Interviewer: The target is a GIY-YIG domain-containing protein, with this sequence: MNYTYILRCRDGSLYTGWTNNLEKRLACHNEGKGAKYTRARRPVELAYYETFQTKEEAMRREWEIKRMTRAGKILLIEKQWKSGKK

The starting binder is a nanobody: EVQLVESGGGVVQPGRSLRLSCAASGFTLSYFSMHWVRQAPGKGLEWIGNIGVSGSTNYNPSLKSLVTISRDDSTNTLYLQMNSLRAEDTAIYYCARSLFAGPSYYYLNFLDSWGKGTLVTVSS

The two are predicted to dock like this:
């Protein structure tokens, strides 16, 4: 499976990425091997993800989310959290 | 291989305190949201609380005055401190890992790795 995800960084900023392995990628970010942006803002936590059959779909979604405002990303996060409450 | 091993359970008298440990291997514990969950005899799973990546803790409101969750990054170990134990605290206590760091009310939906549990019996 392929994933598009949002991390919440220590300073409250949001980082968007894609991966084929959420667990490995989250660990990679927190080890300081993921991206320069997140390395400087560790620890990071997984706030949101979407699942896709292909990497191309996940990469397209990553691009779409990166173009969103912070408020738009927060709405995605909150919607997912509310759906998990049930 | 991801493994979680709870220890520190046993028989304790009411009113006493007990600290449970959860040794993690195969992953760095502090990179994940870590949870404690219990199951009393004949009952369903009850979420106790979590410690997030940032070190912040959230607790089940009915238990928050009785429990404290902590971790030791140098030994890759999660802890549950329980105080003023009562007979109703008799249960199997599990530690569990989550990839997702959502609010406390998402607690069981994202638990992907569980220990085998340690039994705590509170009895005179």
């Amino acid at each position: 499976m392929n994933y598009t995800y949002i991390l919440r960084c220590r300073d409250g900023s949001l980082y968007t990425g894609w991966t084929n392995n959420l667990e490995k990628r989250l660990a990679c970010h927190n080890e300081g091997k993921g991206a320069k942006y997140t390395r400087a803002r560790r620890p990071v936590e997984l706030a949101y993800y979407e699942t896709f059959q292909t990497k191309e779909e996940a990469m397209r979604r990553e691009w779409e989310i990166k173009r969103m405002t912070r408020a738009g990303k927060i709405l995605l996060i909150e919607k997912q959290w509310k759906s998990g409450k049930k | 291989e991801v493994q979680l091993v709870e220890s520190g359970g046993g028989v304790v008298q009411p009113g006493r305190s007990l600290r449970l440990s959860c040794a993690a291997s195969g992953f760095t514990l502090s990179y994940f949201s870590m949870h404690w969950v219990r199951q009393a005899p004949g009952k369903g799973l009850e979420w106790i609380g979590n410690i997030g990546v940032s070190g912040s803790t959230n607790y089940n409101p009915s238990l928050k005055s009785l429990v404290t969750i902590s971790r030791d990054d140098s030994t890759n170990t999660l802890y549950l401190q329980m105080n003023s134990l009562r007979a109703e605290d008799t249960a199997i206590y599990y530690c569990a890992r989550s990839l997702f760091a959502g609010p406390s009310y998402y607690y069981l939906n994202f638990l992907d790795s569980w220990g085998k549990g340690t039994l705590v019996t509170v009895s005179s």

Where is the site?

Designer: It spans target strand residues R8 and V44 to Y49, helical stretches from L22 to E31 and I77 to W81, and loop residues P43 and G84 to K86. Every structure and outcome here is computed, and none comes from an experiment. Numbering runs sequentially along each chain, without an antibody scheme. Each design mutates the template, meaning the best binder so far. The starting template has no reliable placement on the target.

Interviewer: Would Y31Q with L99H make the binder better?

Designer: Probably not; it looks worse, so the template stays. Polar side chains replace an aromatic in the binder's CDR1 loop and a leucine in CDR3. Neither version docks convincingly, so contacts cannot explain the decline.

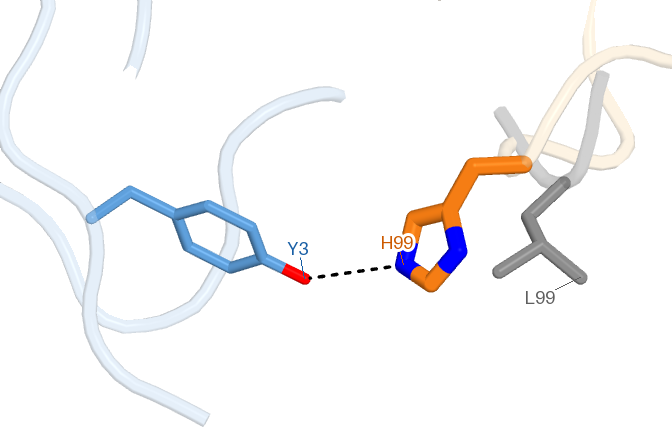
L99H near target Y3, with the old binder laid onto the new pose, the old side chain gray, the new orange and target residues blue. Here and below, any dashes link polar atoms that lie close in one sampled model; the text goes by what most predictions agree on, which may be fewer bonds.

Interviewer: What would you anticipate from S54T with F100L?

Designer: A large predicted improvement, and both mutations enter the template. The binder now has a defined pose, with L100 in CDR3 nestled against target L46, A47, Y48, Y49 and Q80. T54 in CDR2 only grazes target P43. Leucine plausibly fits this largely hydrophobic patch better than a rigid ring, though neither mutation is tested alone.

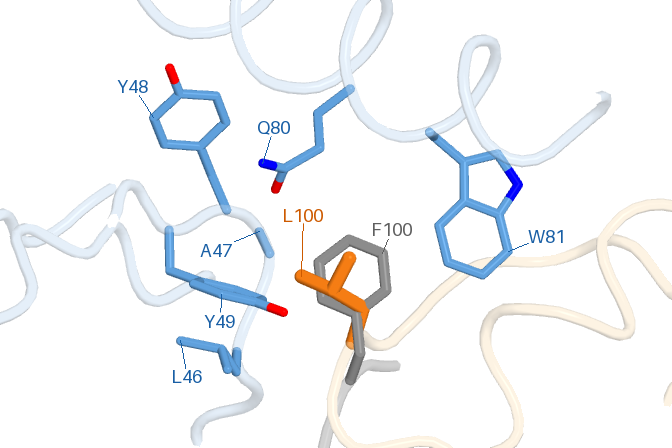
F100L beside target L46 to Y49, Q80 and W81.

Interviewer: Is the L100V, S104Y variant a weaker or stronger partner?

Designer: Much weaker, the prediction says. V100 meets target L46, Y49 and W81 but misses A47, Y48 and Q80, suggesting valine is too short. Binder Y107 also loses target G84 and K85. Position 104 in CDR3 makes no lasting contact either way.

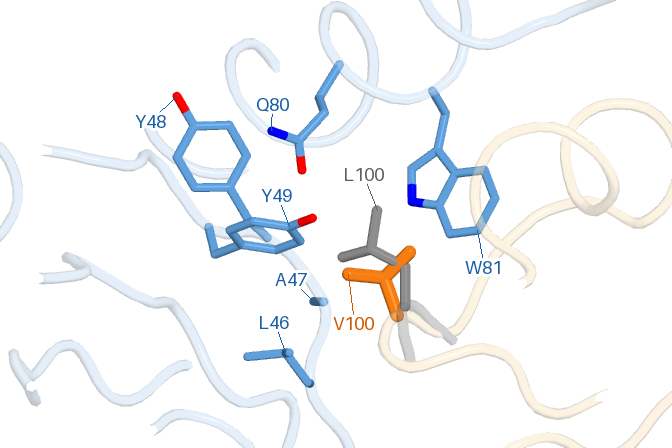
L100V with target L46 to Y49, Q80 and W81.

Interviewer: Tell me plainly whether L100W with F110N helps or harms.

Designer: It harms predicted binding badly. W100 hydrogen-bonds to target Q80 and the A47 backbone, but loses Y48. In CDR3, N110 gives up the phenylalanine's packing against target W81 and G84. The pose shifts, and binder F32 and L99 leave target L26 and L46, respectively. Extra bulk at 100 and the missing ring at 110 could both contribute.

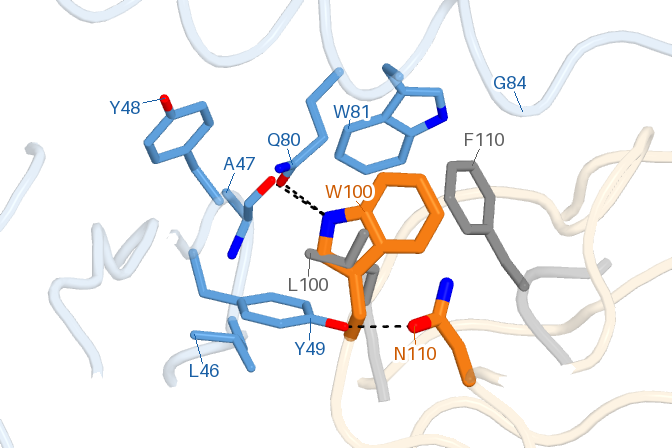
L100W and F110N with target L46 to Y49, Q80, W81 and G84.

Interviewer: Is V53A with L100F likely to gain or lose affinity?

Designer: Likely to lose a great deal. In CDR2, A53 gains a backbone hydrogen bond to target E45 but loses P43. F100 trades target Y48 for W81, while binder Y107 leaves target G84 and K85, and binder F110 leaves target W81. The larger ring may unsettle the rest of CDR3.

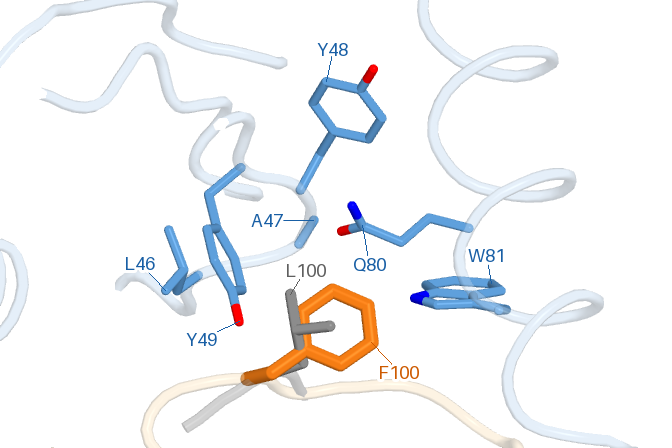
L100F beside target L46 to Y49, Q80 and W81.

Interviewer: Would Y31N with Y107Q improve the binder?

Designer: Probably not; it looks far worse. In the template, Y31 lies against target helix residues A27, N30 and E31, and Y107 against target G84 and K85. With amides replacing both rings, no dependable pose emerges. Lost packing is a possible cause, but I cannot assign it to one position.

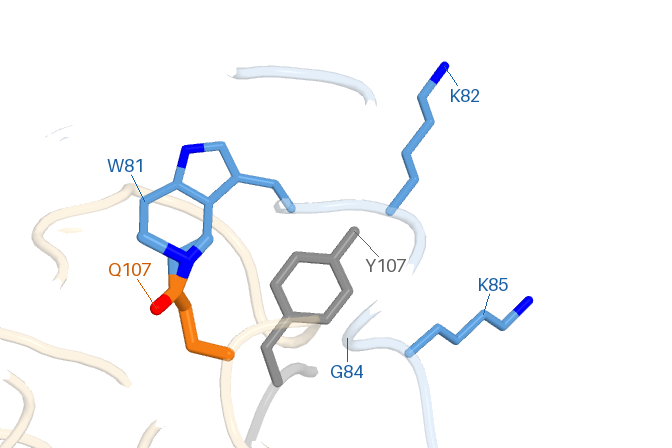
Y107Q near target W81, K82, G84 and K85.

Interviewer: What do you expect from L100F with N109G?

Designer: A steep decline in predicted binding. The template's N109, in CDR3, rests on target G84 and hydrogen-bonds to its backbone. Glycine removes that side chain and may loosen the loop, while phenylalanine enlarges position 100. The variant's placement is too uncertain to describe new contacts.

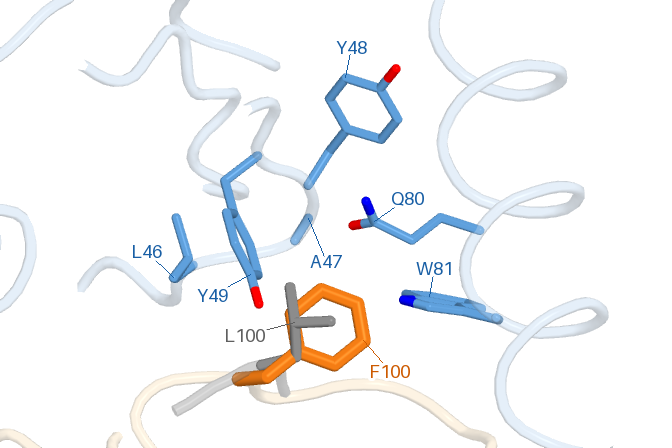
L100F with target L46 to Y49, Q80 and W81.

Interviewer: Does Y31H with L100F make a weaker or stronger partner?

Designer: Far weaker, by the prediction, with no trustworthy pose. Histidine offers less surface than the tyrosine lying along the target helix, and L100 again gives way to a ring. Each return to phenylalanine fares poorly, which points toward leucine, although another mutation always accompanies it.

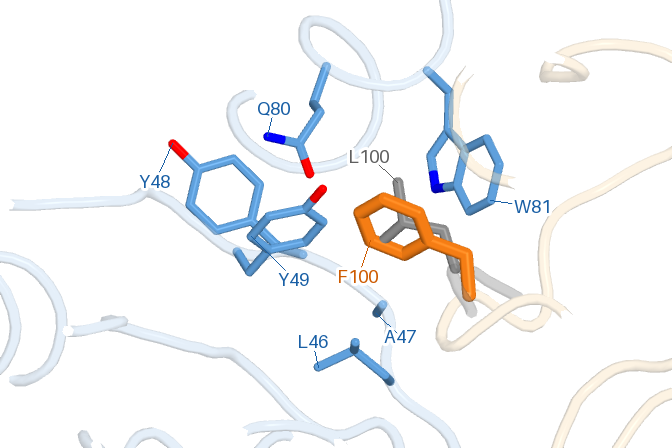
L100F near target L46 to Y49, Q80 and W81.

Interviewer: Does R97G with Y107T help or harm?

Designer: It harms modelled binding severely. R97 in the template's CDR3 forms a salt bridge with target E23, which glycine cannot make. Threonine also has less reach than the tyrosine touching target G84 and K85. The variant finds no clear placement, and either loss could matter.

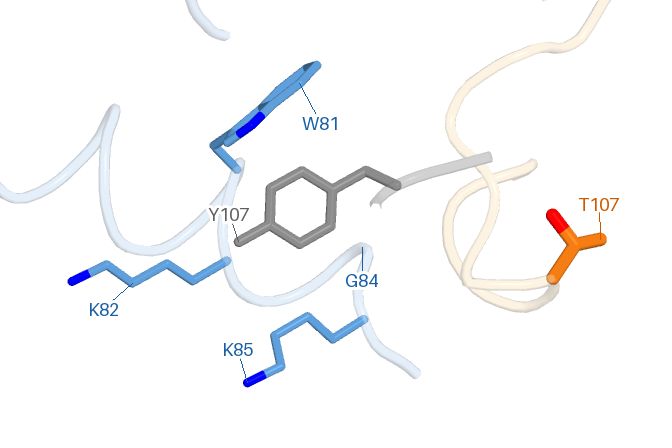
Y107T, laid onto the earlier design's pose, with target W81, K82, G84 and K85.

Interviewer: Assess whether Y31N with L99W gains or loses affinity.

Designer: It is expected to lose heavily. The template's L99 sits against target L22 and L46, where tryptophan may be too bulky, and N31 removes the ring facing target A27, N30 and E31. Without a credible new pose, both explanations remain inferences.

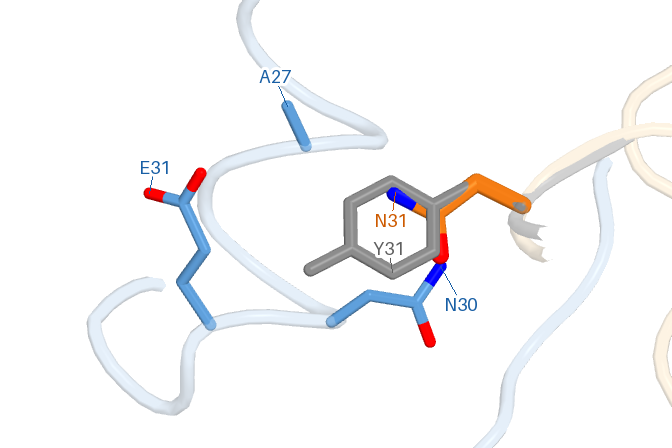
Y31N, laid onto the earlier design's pose, with target A27, N30 and E31.

Interviewer: Would G52R with Y107N make the binder better?

Designer: Probably, yes, and both join the template. G52 in CDR2 has no stable contact, whereas arginine forms a salt bridge with target E45, despite the nearby positive charge of target R8. N107 exchanges the tyrosine's contacts with target G84 and K85 for packing on W81 and a hydrogen bond to its backbone. Binder P103 also gains target E78, binder S104 hydrogen-bonds to target W81, and binder F110 reaches target Q80. The benefit may come from the charge pair, a better-seated CDR3, or both.

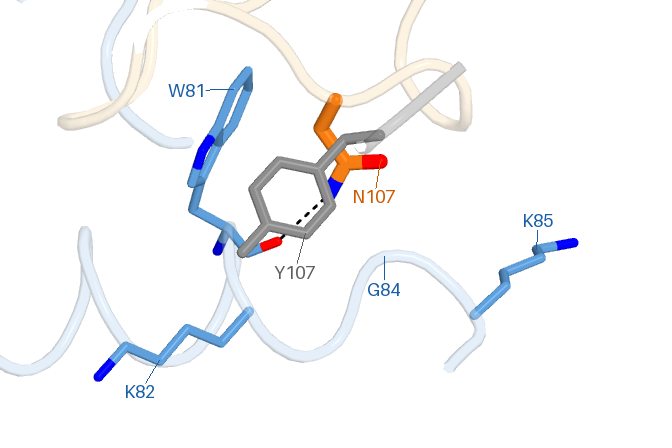
Y107N beside target W81, K82, G84 and K85.

Interviewer: What outcome would you anticipate for P103W with S104W?

Designer: A large computed decline. P103 packs against target E78 and W81, while W103 merely brushes target R8. W104 touches target W81 but lacks serine's hydrogen bond, and binder N107 loses its bond to that residue's backbone. Two bulky rings, with the proline's constraint gone, probably reshape this part of CDR3.

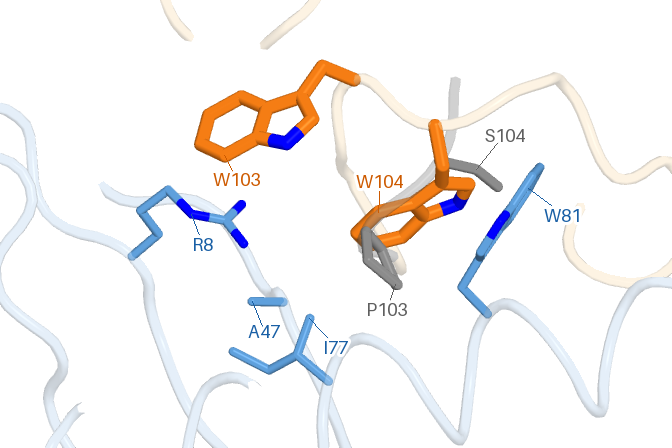
P103W and S104W with target R8, A47, I77 and W81, the old binder laid onto the new pose.

Interviewer: Is the S104Y, F110L variant weaker or stronger?

Designer: Weaker, as modelled. Y104 packs against target W81 and still has a hydrogen bond to it, now through backbone. L110 only skims target W81 and G84, where phenylalanine covers both and Q80. Binder P103 also loses target E78 and W81. A new bond from binder N107 to the target's G84 backbone apparently cannot offset the thinner packing.

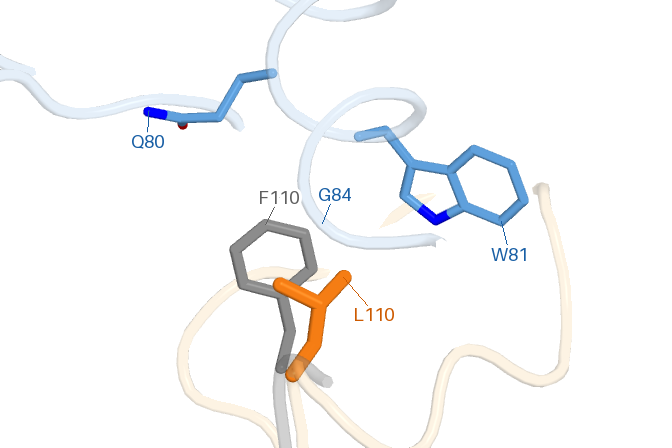
F110L beside target Q80, W81 and G84.

Interviewer: Plainly, does R52H with L100M help or harm?

Designer: It harms predicted binding greatly. H52 hydrogen-bonds to target E45, but histidine is mostly neutral and the salt bridge disappears. M100 keeps target L46, Y49, Q80 and W81 while losing A47 and Y48, hinting that leucine's branched shape matters. Binder S104 and N107 also lose their hydrogen bonds to target W81.

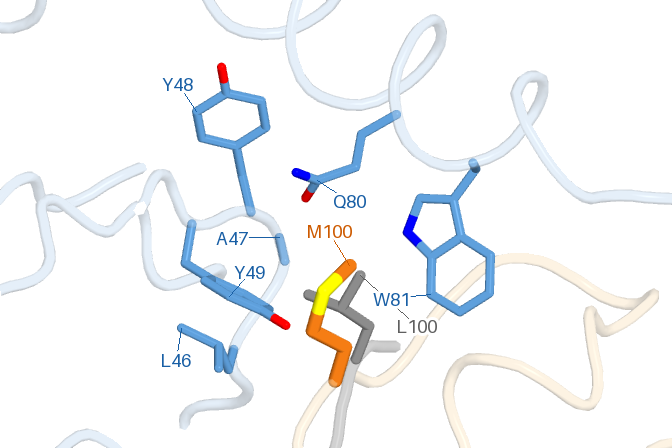
L100M with target L46 to Y49, Q80 and W81.

Interviewer: Should Y31F with L99Y gain or lose affinity?

Designer: It is predicted to lose a lot. F31 retains target A27, N30 and E31, so those contacts don't seem to need the hydroxyl. Y99 scarcely meets target L26 and L46, whereas leucine packs against L46 and Y49. Binder P103, S104 and N109 lose contacts too. I suspect the ring at 99, though it isn't isolated.

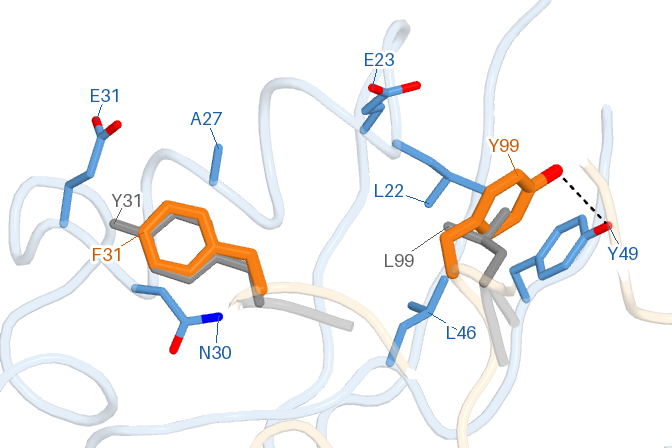
Y31F and L99Y with target L22, E23, A27, N30, E31, L46 and Y49.

Interviewer: Would F32I with R97H be an improvement?

Designer: Probably not; it looks worse. In CDR1, F32 rests against target L26, which isoleucine hardly reaches. H97 reduces the salt bridge with target E23 to a glancing touch, and binder L99 leaves target L46 and picks up E23. Both replacements seem too short to hold this helix as before.

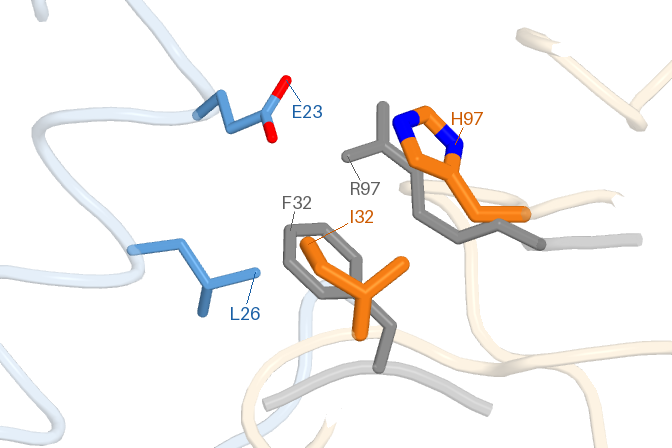
F32I and R97H beside target E23 and L26.

Interviewer: What would you expect from S33P with V53A?

Designer: A predicted improvement, and both are kept. A53 preserves valine's packing on target P43 and E45 and adds a backbone hydrogen bond to E45, perhaps because a smaller side chain allows a closer approach. P33 lightly touches target E45, where serine has no steady contact, and may stiffen CDR1. V53A also appears in a much poorer design alongside L100F, so a pair's result need not describe each member.

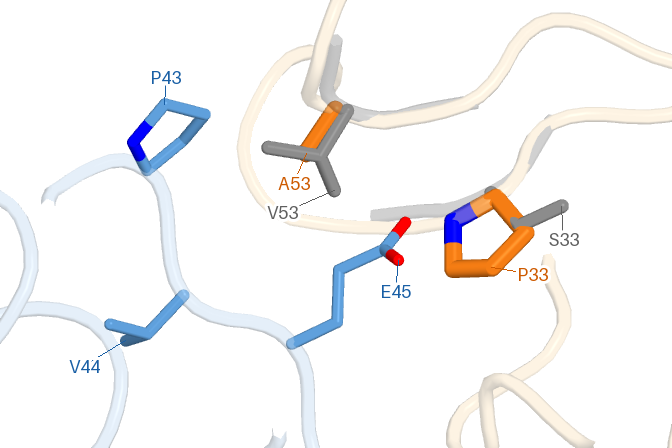
V53A and S33P with target P43, V44 and E45.

Interviewer: Which design comes out best overall?

Designer: The one carrying S33P, G52R, V53A, S54T, F100L and Y107N. It is predicted to be far better than the start, with a confidently modelled interface.

Its sequence is: EVQLVESGGGVVQPGRSLRLSCAASGFTLSYFPMHWVRQAPGKGLEWIGNIRATGSTNYNPSLKSLVTISRDDSTNTLYLQMNSLRAEDTAIYYCARSLLAGPSYYNLNFLDSWGKGTLVTVSS

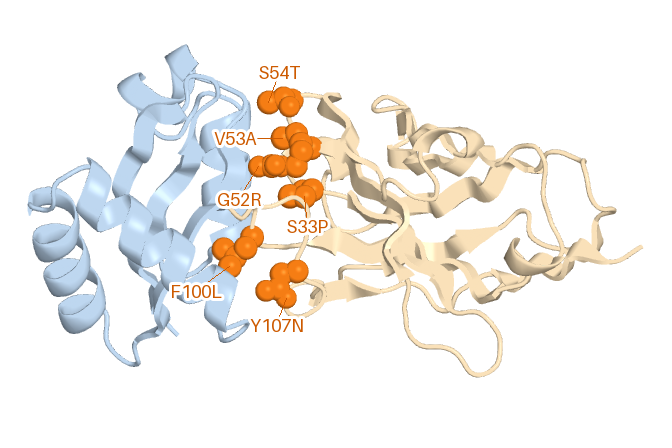
The whole final complex, with the target pale blue, the binder pale orange and side chains that differ from the start as orange spheres.

Interviewer: What does this target want from a binder?

Designer: The predictions favor leucine at binder position 100, between the target's L46 to Y49 strand and its Q80 and W81, with another leucine at 99. Binder A101 pairs backbone to backbone with target L46. Around that center they favor arginines at 52 and 97 for target E45 and E23, and a small alanine at 53 together with proline at 33. Aromatics at 31 and 32 cover the target helix from L26 to N30, while binder P103, S104, N107 and F110 surround target W81 with packing and hydrogen bonds.

They disfavor designs that change leucine's shape at 100, put rings at 99, crowd 103 and 104 with tryptophans, remove either arginine, or shrink the aromatics at 31, 32 and 110. Because the mutations come in pairs, each single-position preference remains an inference.